A phenylalanine, its aromatic ring surrounded by arginines, acidic residues and small side chains, marks a helical face of the LemA protein from Hyphomicrobiales. This protein is our target, and the binder is a 64-residue minibinder.

Target sequence: MEWHWFALLALVGAGLMIWHAFNRLGALDSRCDRAFADIDVQLKHRHNLLPNLLETVRAFANQELEILGKVTAARGAALGAQTPEQVMAAEADLSVGLARLMAVVESYPQLQSSAHFQQLRMEISDAENKIAASRRFFNASVDEYNATLRQFPANFVANLARHHRRRTFFDIGVERVLLDEAPVLKF

Starting binder: DDDSEDDLAELFFAILERAKNTGSKADREDAKFLLKLLRKRFKKSGNEASYEKLKRAARRVFER

Folding the sequences together gives this model.
């Protein structure tokens, strides 16, 4: 007799658990999207510095038109990217181009003595540090989402929703391309 | 590292300001999550004064 009440309470409790897991998974998925948008904000900041950098370098190193062209094209592709996958690829190309440009400009003493260029270089370095911070936040968000996906009852809820799939971390592709930037964490 | 912690703290304040301006529950939860991440880093570095500053800032925003 009282066992009917315990069985009913257990069923209601299980239902509430599944409902909570459904809402939690949606919230974690949305956090990943917002965290990626925060990376995008920092990437845009870096992109806003690039026109002045490129013009400054062009004024002193006009024979480097090929690398300046590659960086310009990579910037354009990155600004047009819409999906996280497109962003990761375009930003990887841009980071490679910027690294090569910075290596080349080390050979130009007139750029090294330019206060304007040195200010731009420092602002880009600061932006790169902020990108790294935003990437850590994104990867932590993805880690929690993926870990939750593997746990009962969220794994059951994920099968019902069909849209909850494992997410990739940002730093697998980007870190390999950003050898001078992404692996350097200040610990 | 203090520079890495400062950059993460700056991101925290940016998200916190967004939560204040929009009133978004999602942005509040994002700020709370980042604060937990920062707590682990500040605990390792021993910079508890900076963590308490962030915690007070979060309390001011979450209080309505």
């Amino acid at each position: 007799m009282e066992w009917h009440w315990f069985a009913l309470l257990a069923l209601v409790g299980a239902g509430l658990m599944i409902w909570h897991a459904f809402n939690r998974l949606g919230a974690l998925d949305s956090r990943c999207d917002r965290a990626f948008a925060d990376i995008d904000v920092q990437l845009k900041h870096r992109h806003n510095l690039l026109p002045n950098l490129l013009e400054t370098v062009r004024a002193f190193a006009n024979q480097e038109l090929e690398i300046l062209g590659k960086v310009t094209a990579a910037r354009g592709a990155a600004l047009g990217a819409q999906t996280p996958e497109q962003v990761m690829a375009a930003e990887a190309d841009l980071s490679v181009g910027l690294a090569r440009l910075m290596a080349v400009v080390e050979s130009y003493p007139q750029l090294q003595s330019s206060a304007h260029f040195q200010q731009l270089r420092m602002e880009i370095s600061d932006a790169e540090n902020k990108i790294a911070a935003s990437r850590r936040f994104f990867n932590a968000s993805v880690d929690e989402y993926n870990a939750t996906l593997r746990q009962f009852p969220a794994n059951f809820v994920a099968n019902l929703a069909r849209h909850h799939r494992r997410r990739t971390f940002f730093d697998i592709g980007v870190e390999r391309v950003l050898l001078d930037e992404a692996p350097v964490l200040k610990f | 590292d203090d520079d890495s912690e400062d950059d993460l703290a700056e991101l925290f304040f940016a998200i916190l300001e967004r939560a204040k301006n929009t009133g978004s529950k999602a942005d509040r939860e994002d700020a709370k999550f980042l604060l937990k991440l920062l707590r682990k880093r500040f605990k390792k570095s021993g910079n508890e004064a900076s963590y308490e500053k962030l915690k007070r800032a979060a309390r001011r925003v979450f209080e309505r």

Every structure here is a computed prediction, and every outcome is judged from the modelled interface rather than measured. At the outset, the model cannot place the binder on the target with confidence.

What happens if F33H replaces a phenylalanine in the binder's second helix with a smaller, more polar histidine?

Prediction: The mutant is predicted to bind worse. Neither it nor the starting design has a reliable position on the target, so there are no contacts to explain the difference. We keep F33.

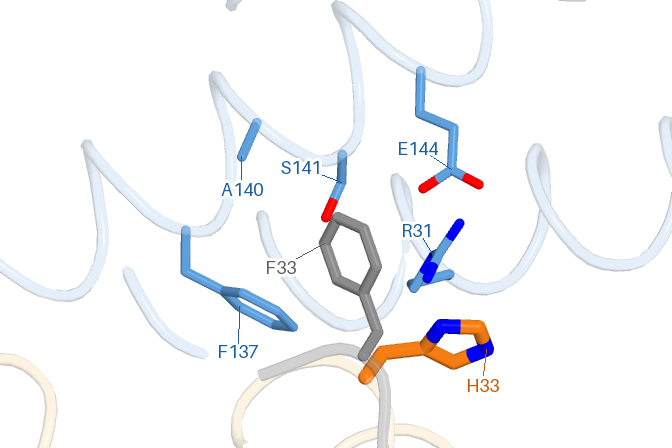
F33H is shown near target R31, F137, A140, S141 and E144, with the old side chain gray, the new one orange and target residues blue. Each close-up shows one of several predicted models, with close polar atoms joined by dashes; a bond that most other predictions lack is treated as absent in the text.

What about D7A, which removes a negative charge from the binder's first helix?

Prediction: This mutation is computed to be favorable. The binder now takes up a defined position, with A7 resting against target N129. A small methyl group plausibly fits here more easily than a carboxylate, which is costly to withdraw from water. D7A becomes the best design so far.

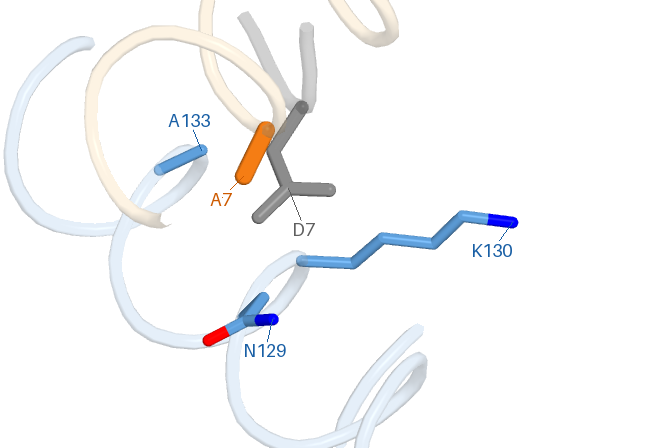
D7A is shown with target N129, K130 and A133.

Suppose we now make A7T and R18Y, both in the first helix. How does the binder fare?

Prediction: It is a far poorer predicted binder. Beforehand, A7 lies against target N129 and R18 forms a salt bridge with target D38; afterward, the binder's placement is uncertain. Branched threonine may crowd the space that alanine fits, and tyrosine cannot supply arginine's charge, but we cannot divide the blame. Both mutations are dropped.

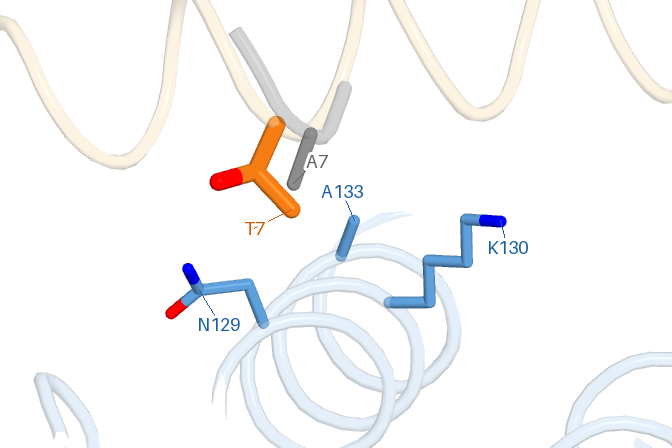
A7T is shown with target N129, K130 and A133.

What if the binder's helices trade hydrophobic side chains, with L11F in the first and F33L in the second?

Prediction: The exchange is predicted to be very harmful. L11 normally packs against target F137, while F33 spans target R31, F137, A140, S141 and E144. The mutant has no dependable binding mode. Its composition is unchanged, which suggests that shape matters at one or both positions, beyond hydrophobicity alone. L11 and F33 stay.

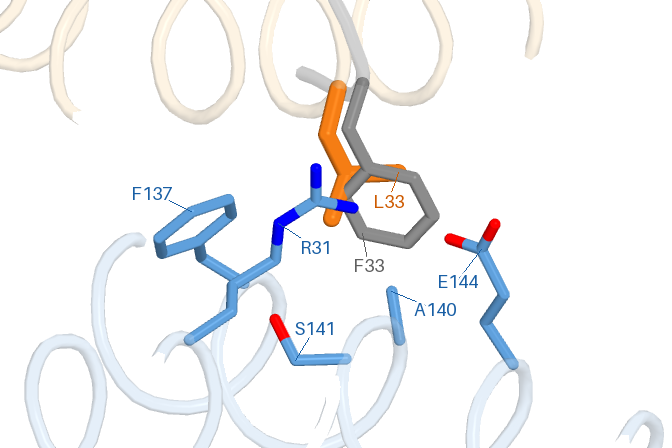
F33L is shown with target R31, F137, A140, S141 and E144.

How does the design respond to N21D, which turns an amide in its first helix into an acid?

Prediction: Computed binding is about the same. Neither side chain keeps up a contact with the target, so the new charge appears to have little to act on. The mutation is not carried forward.

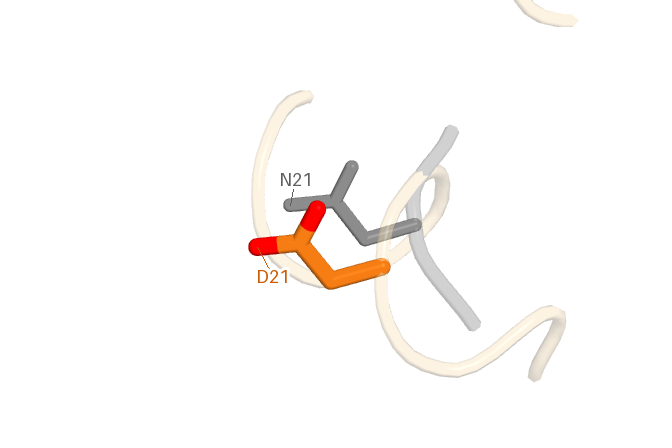
N21D is shown, with no target residue close enough to draw.

What should we expect from E10H in the first helix together with D30Q in the second, replacing two of the binder's acids?

Prediction: By the model, this mutant is much less likely to bind. E10 sits near the similarly charged target D126, whereas D30 forms salt bridges with target R31 and R34 and lies against F137. With both replaced, the binder loses its defined position. Neutral glutamine cannot preserve those bridges, a plausible cost, though E10H may contribute too. We retain both acids.

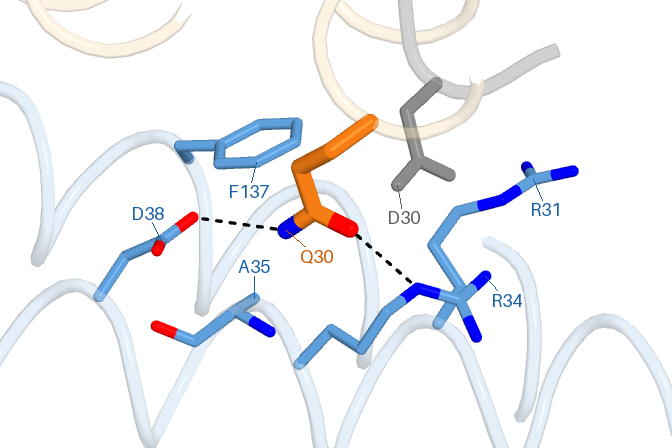
D30Q is shown with target R31, R34, A35, D38 and F137.

Which way does the result go with S4D and L11Q, both in the binder's first helix?

Prediction: The pair is computed to be unfavorable. In the best design so far, S4 hydrogen-bonds to target R136 and L11 meets target F137; the mutant cannot be placed reliably. Polar glutamine is probably a poorer partner for the ring than leucine, although its effect is not separated from that of S4D. Neither is kept.

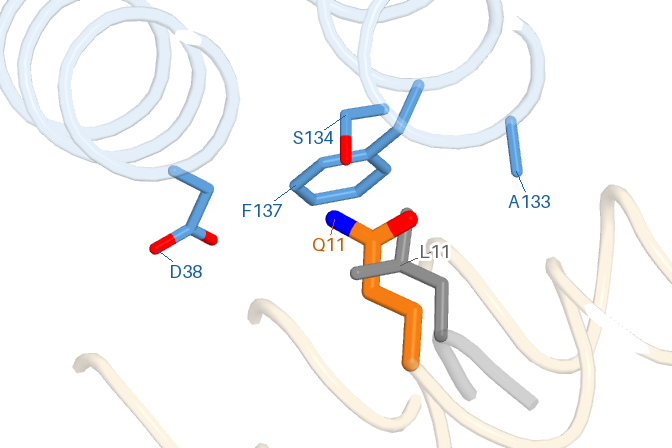
L11Q is shown with target D38, A133, S134 and F137.

What does E10V do alone, putting a short hydrophobic side chain in the first helix?

Prediction: The mutant is predicted to bind worse. Removing a negative charge beside target D126 might seem to relieve repulsion, yet the model no longer settles on a complex. That contact does not explain the result. Glutamate may have another role, perhaps in supporting the helix, and it stays.

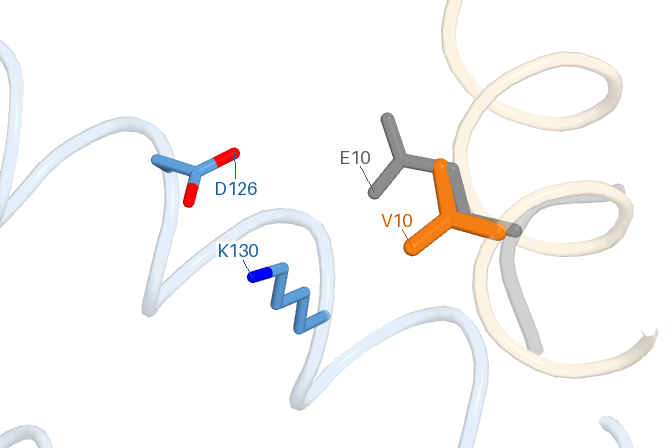
E10V is shown with target D126 and K130.

And F33Y, which adds a hydroxyl to the ring in the binder's second helix?

Prediction: Tyrosine makes a poorer predicted binder. F33 fits against target R31, F137, A140, S141 and E144, but with Y33 the arrangement becomes uncertain. Histidine also fares worse here, as does leucine in a double mutant, so the patch seems to prefer a plain, nonpolar aromatic ring. We keep phenylalanine.

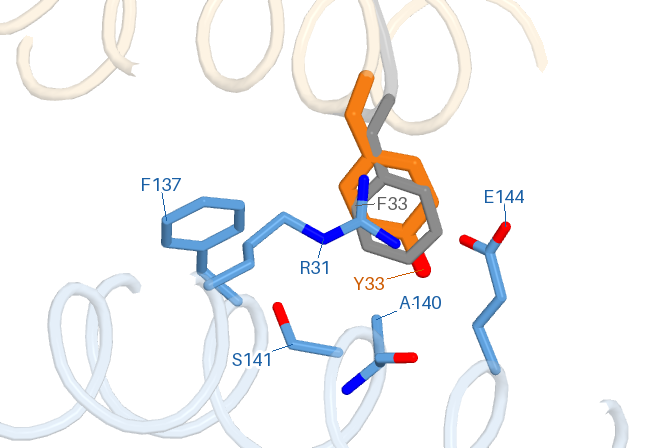
F33Y is shown with target R31, F137, A140, S141 and E144.

What follows if E10K reverses the charge at position 10 of the first helix?

Prediction: The reversal is predicted to be harmful. Lysine could in principle attract target D126 where glutamate repels it, but no convincing complex emerges. Valine, lysine and the histidine double mutant all fall short, suggesting that E10 offers something its proximity to D126 does not reveal. The best design so far still carries only D7A.

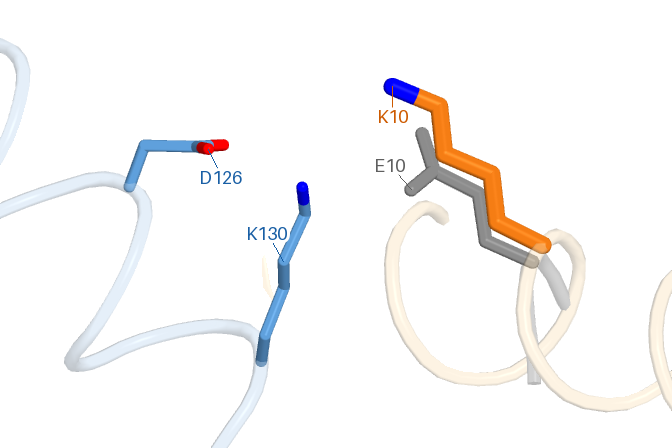
E10K is shown with target D126 and K130.

How about R41M, exchanging arginine for methionine in the binder's second helix?

Prediction: This mutant is predicted to bind better. R41 puts a positive charge close to target R136, whereas M41 packs against that same residue. The likely gain is that repulsion gives way to contact, since flexible, uncharged methionine can lie along an arginine side chain. R41M joins D7A.

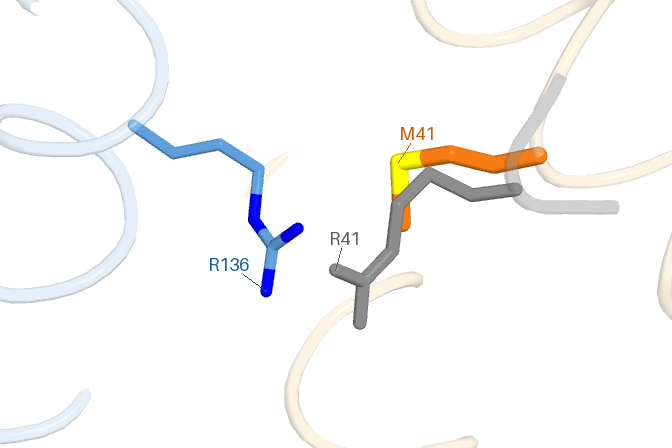
R41M is shown with target R136.

What comes of combining D3G and I15K in the first helix, removing an acid and introducing a base?

Prediction: Together they are predicted to be helpful. D3 has no lasting target contact, and G3 only grazes target N129. I15 packs against target F137, while K15 instead forms a salt bridge with target D38. There are apparent costs: K15 is near the positive target R34, and binder D30 loses its bridge to target R31. The new charge pair may outweigh these, but neither mutation is tested alone. Both are carried forward.

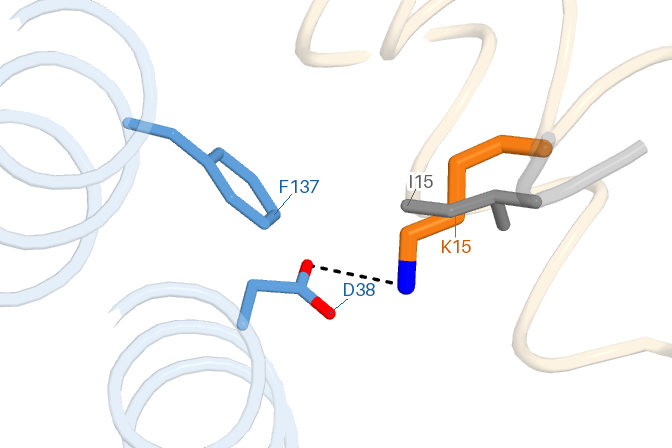
I15K is shown with target D38 and F137.

What is the effect of D2A with S4E, at the start of the binder's first helix?

Prediction: The model finds this mutant more likely to bind. Position 2 makes no sustained contact in either form. At position 4, serine's hydrogen bond to target R136 becomes a salt bridge, and the longer glutamate also rests on target A132 and A133. Binder L37 gains contact with R136 as well. These changes point toward S4E, without excluding a contribution from D2A. Both enter the best design so far.

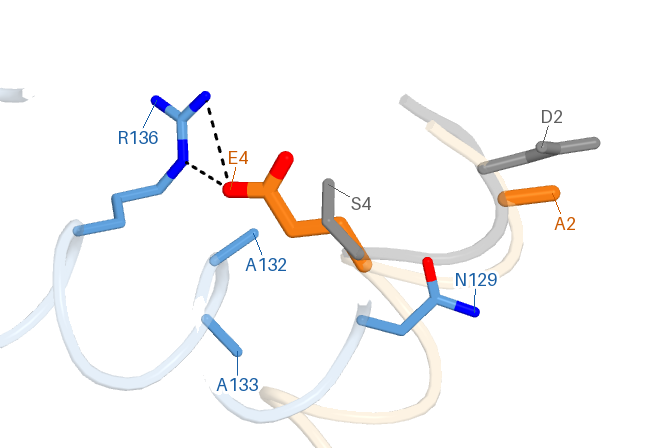
S4E and D2A are shown with target N129, A132, A133 and R136.

How does N21D in the first helix behave in this altered background?

Prediction: It is predicted to be harmless, with no clear benefit. As before, neither asparagine nor aspartate engages the target steadily. N21 remains.

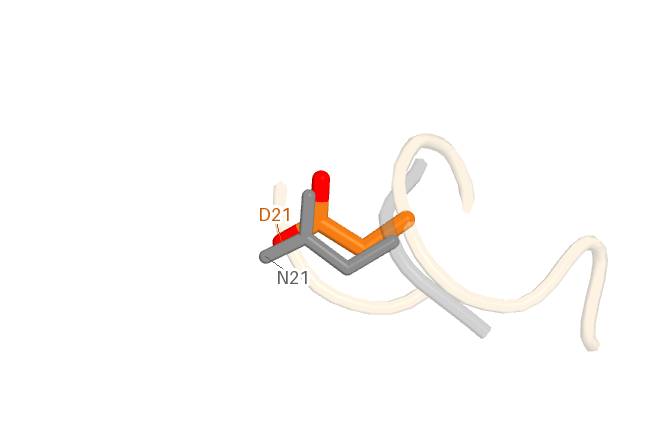
N21D is shown, with no target residue near enough to appear.

What happens when L38A shortens a hydrophobic side chain in the binder's second helix?

Prediction: Modelled binding is essentially unchanged. Although its neighbor L37 touches the target, position 38 makes no persistent contact as leucine or alanine, which probably explains the tolerance. We leave L38 in place.

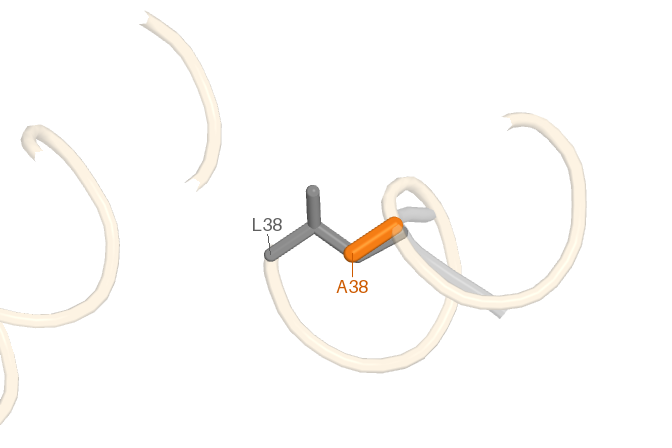
L38A is shown, with no target residue close enough to draw.

The best design overall carries D2A, D3G, S4E, D7A, I15K and R41M. It is predicted to bind far better than the start, and its interface is modelled with confidence.

Final binder: DAGEEDALAELFFAKLERAKNTGSKADREDAKFLLKLLRKMFKKSGNEASYEKLKRAARRVFER

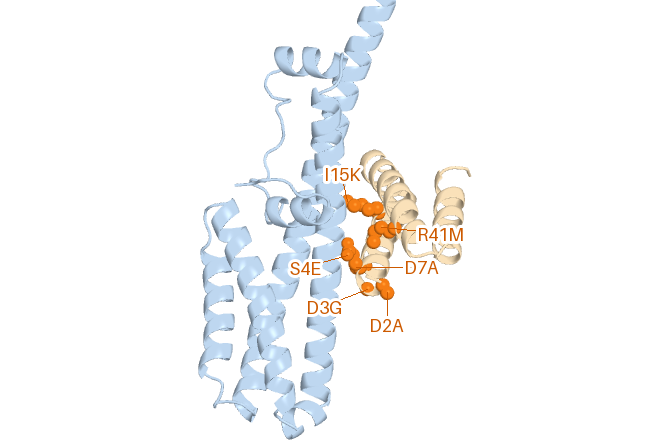
The whole final complex is shown with the target pale blue, the binder pale orange and the side chains that differ from the start as orange spheres.

So what does this target want from a binder? The predictions favor a nonpolar center, with binder L11, F33 and L34 gathered around target F137, and phenylalanine preferred at position 33. Beside it, a small A7 fits against target N129 and K130, L8 meets target A133, and L37 and an uncharged M41 lie against target R136.

Around that center, they favor complementary charges: binder E4 with target R136, K15 with target D38, and D30 with target R34. Binder E10 pairs with target K130 in the final complex, which may explain why it is worth keeping despite the nearby D126.

They argue against aspartate at binder position 7, arginine at 41, a more polar ring at 33, and valine or lysine at 10. Evidence from paired mutations also suggests caution in enlarging A7 or replacing L11, R18 or D30.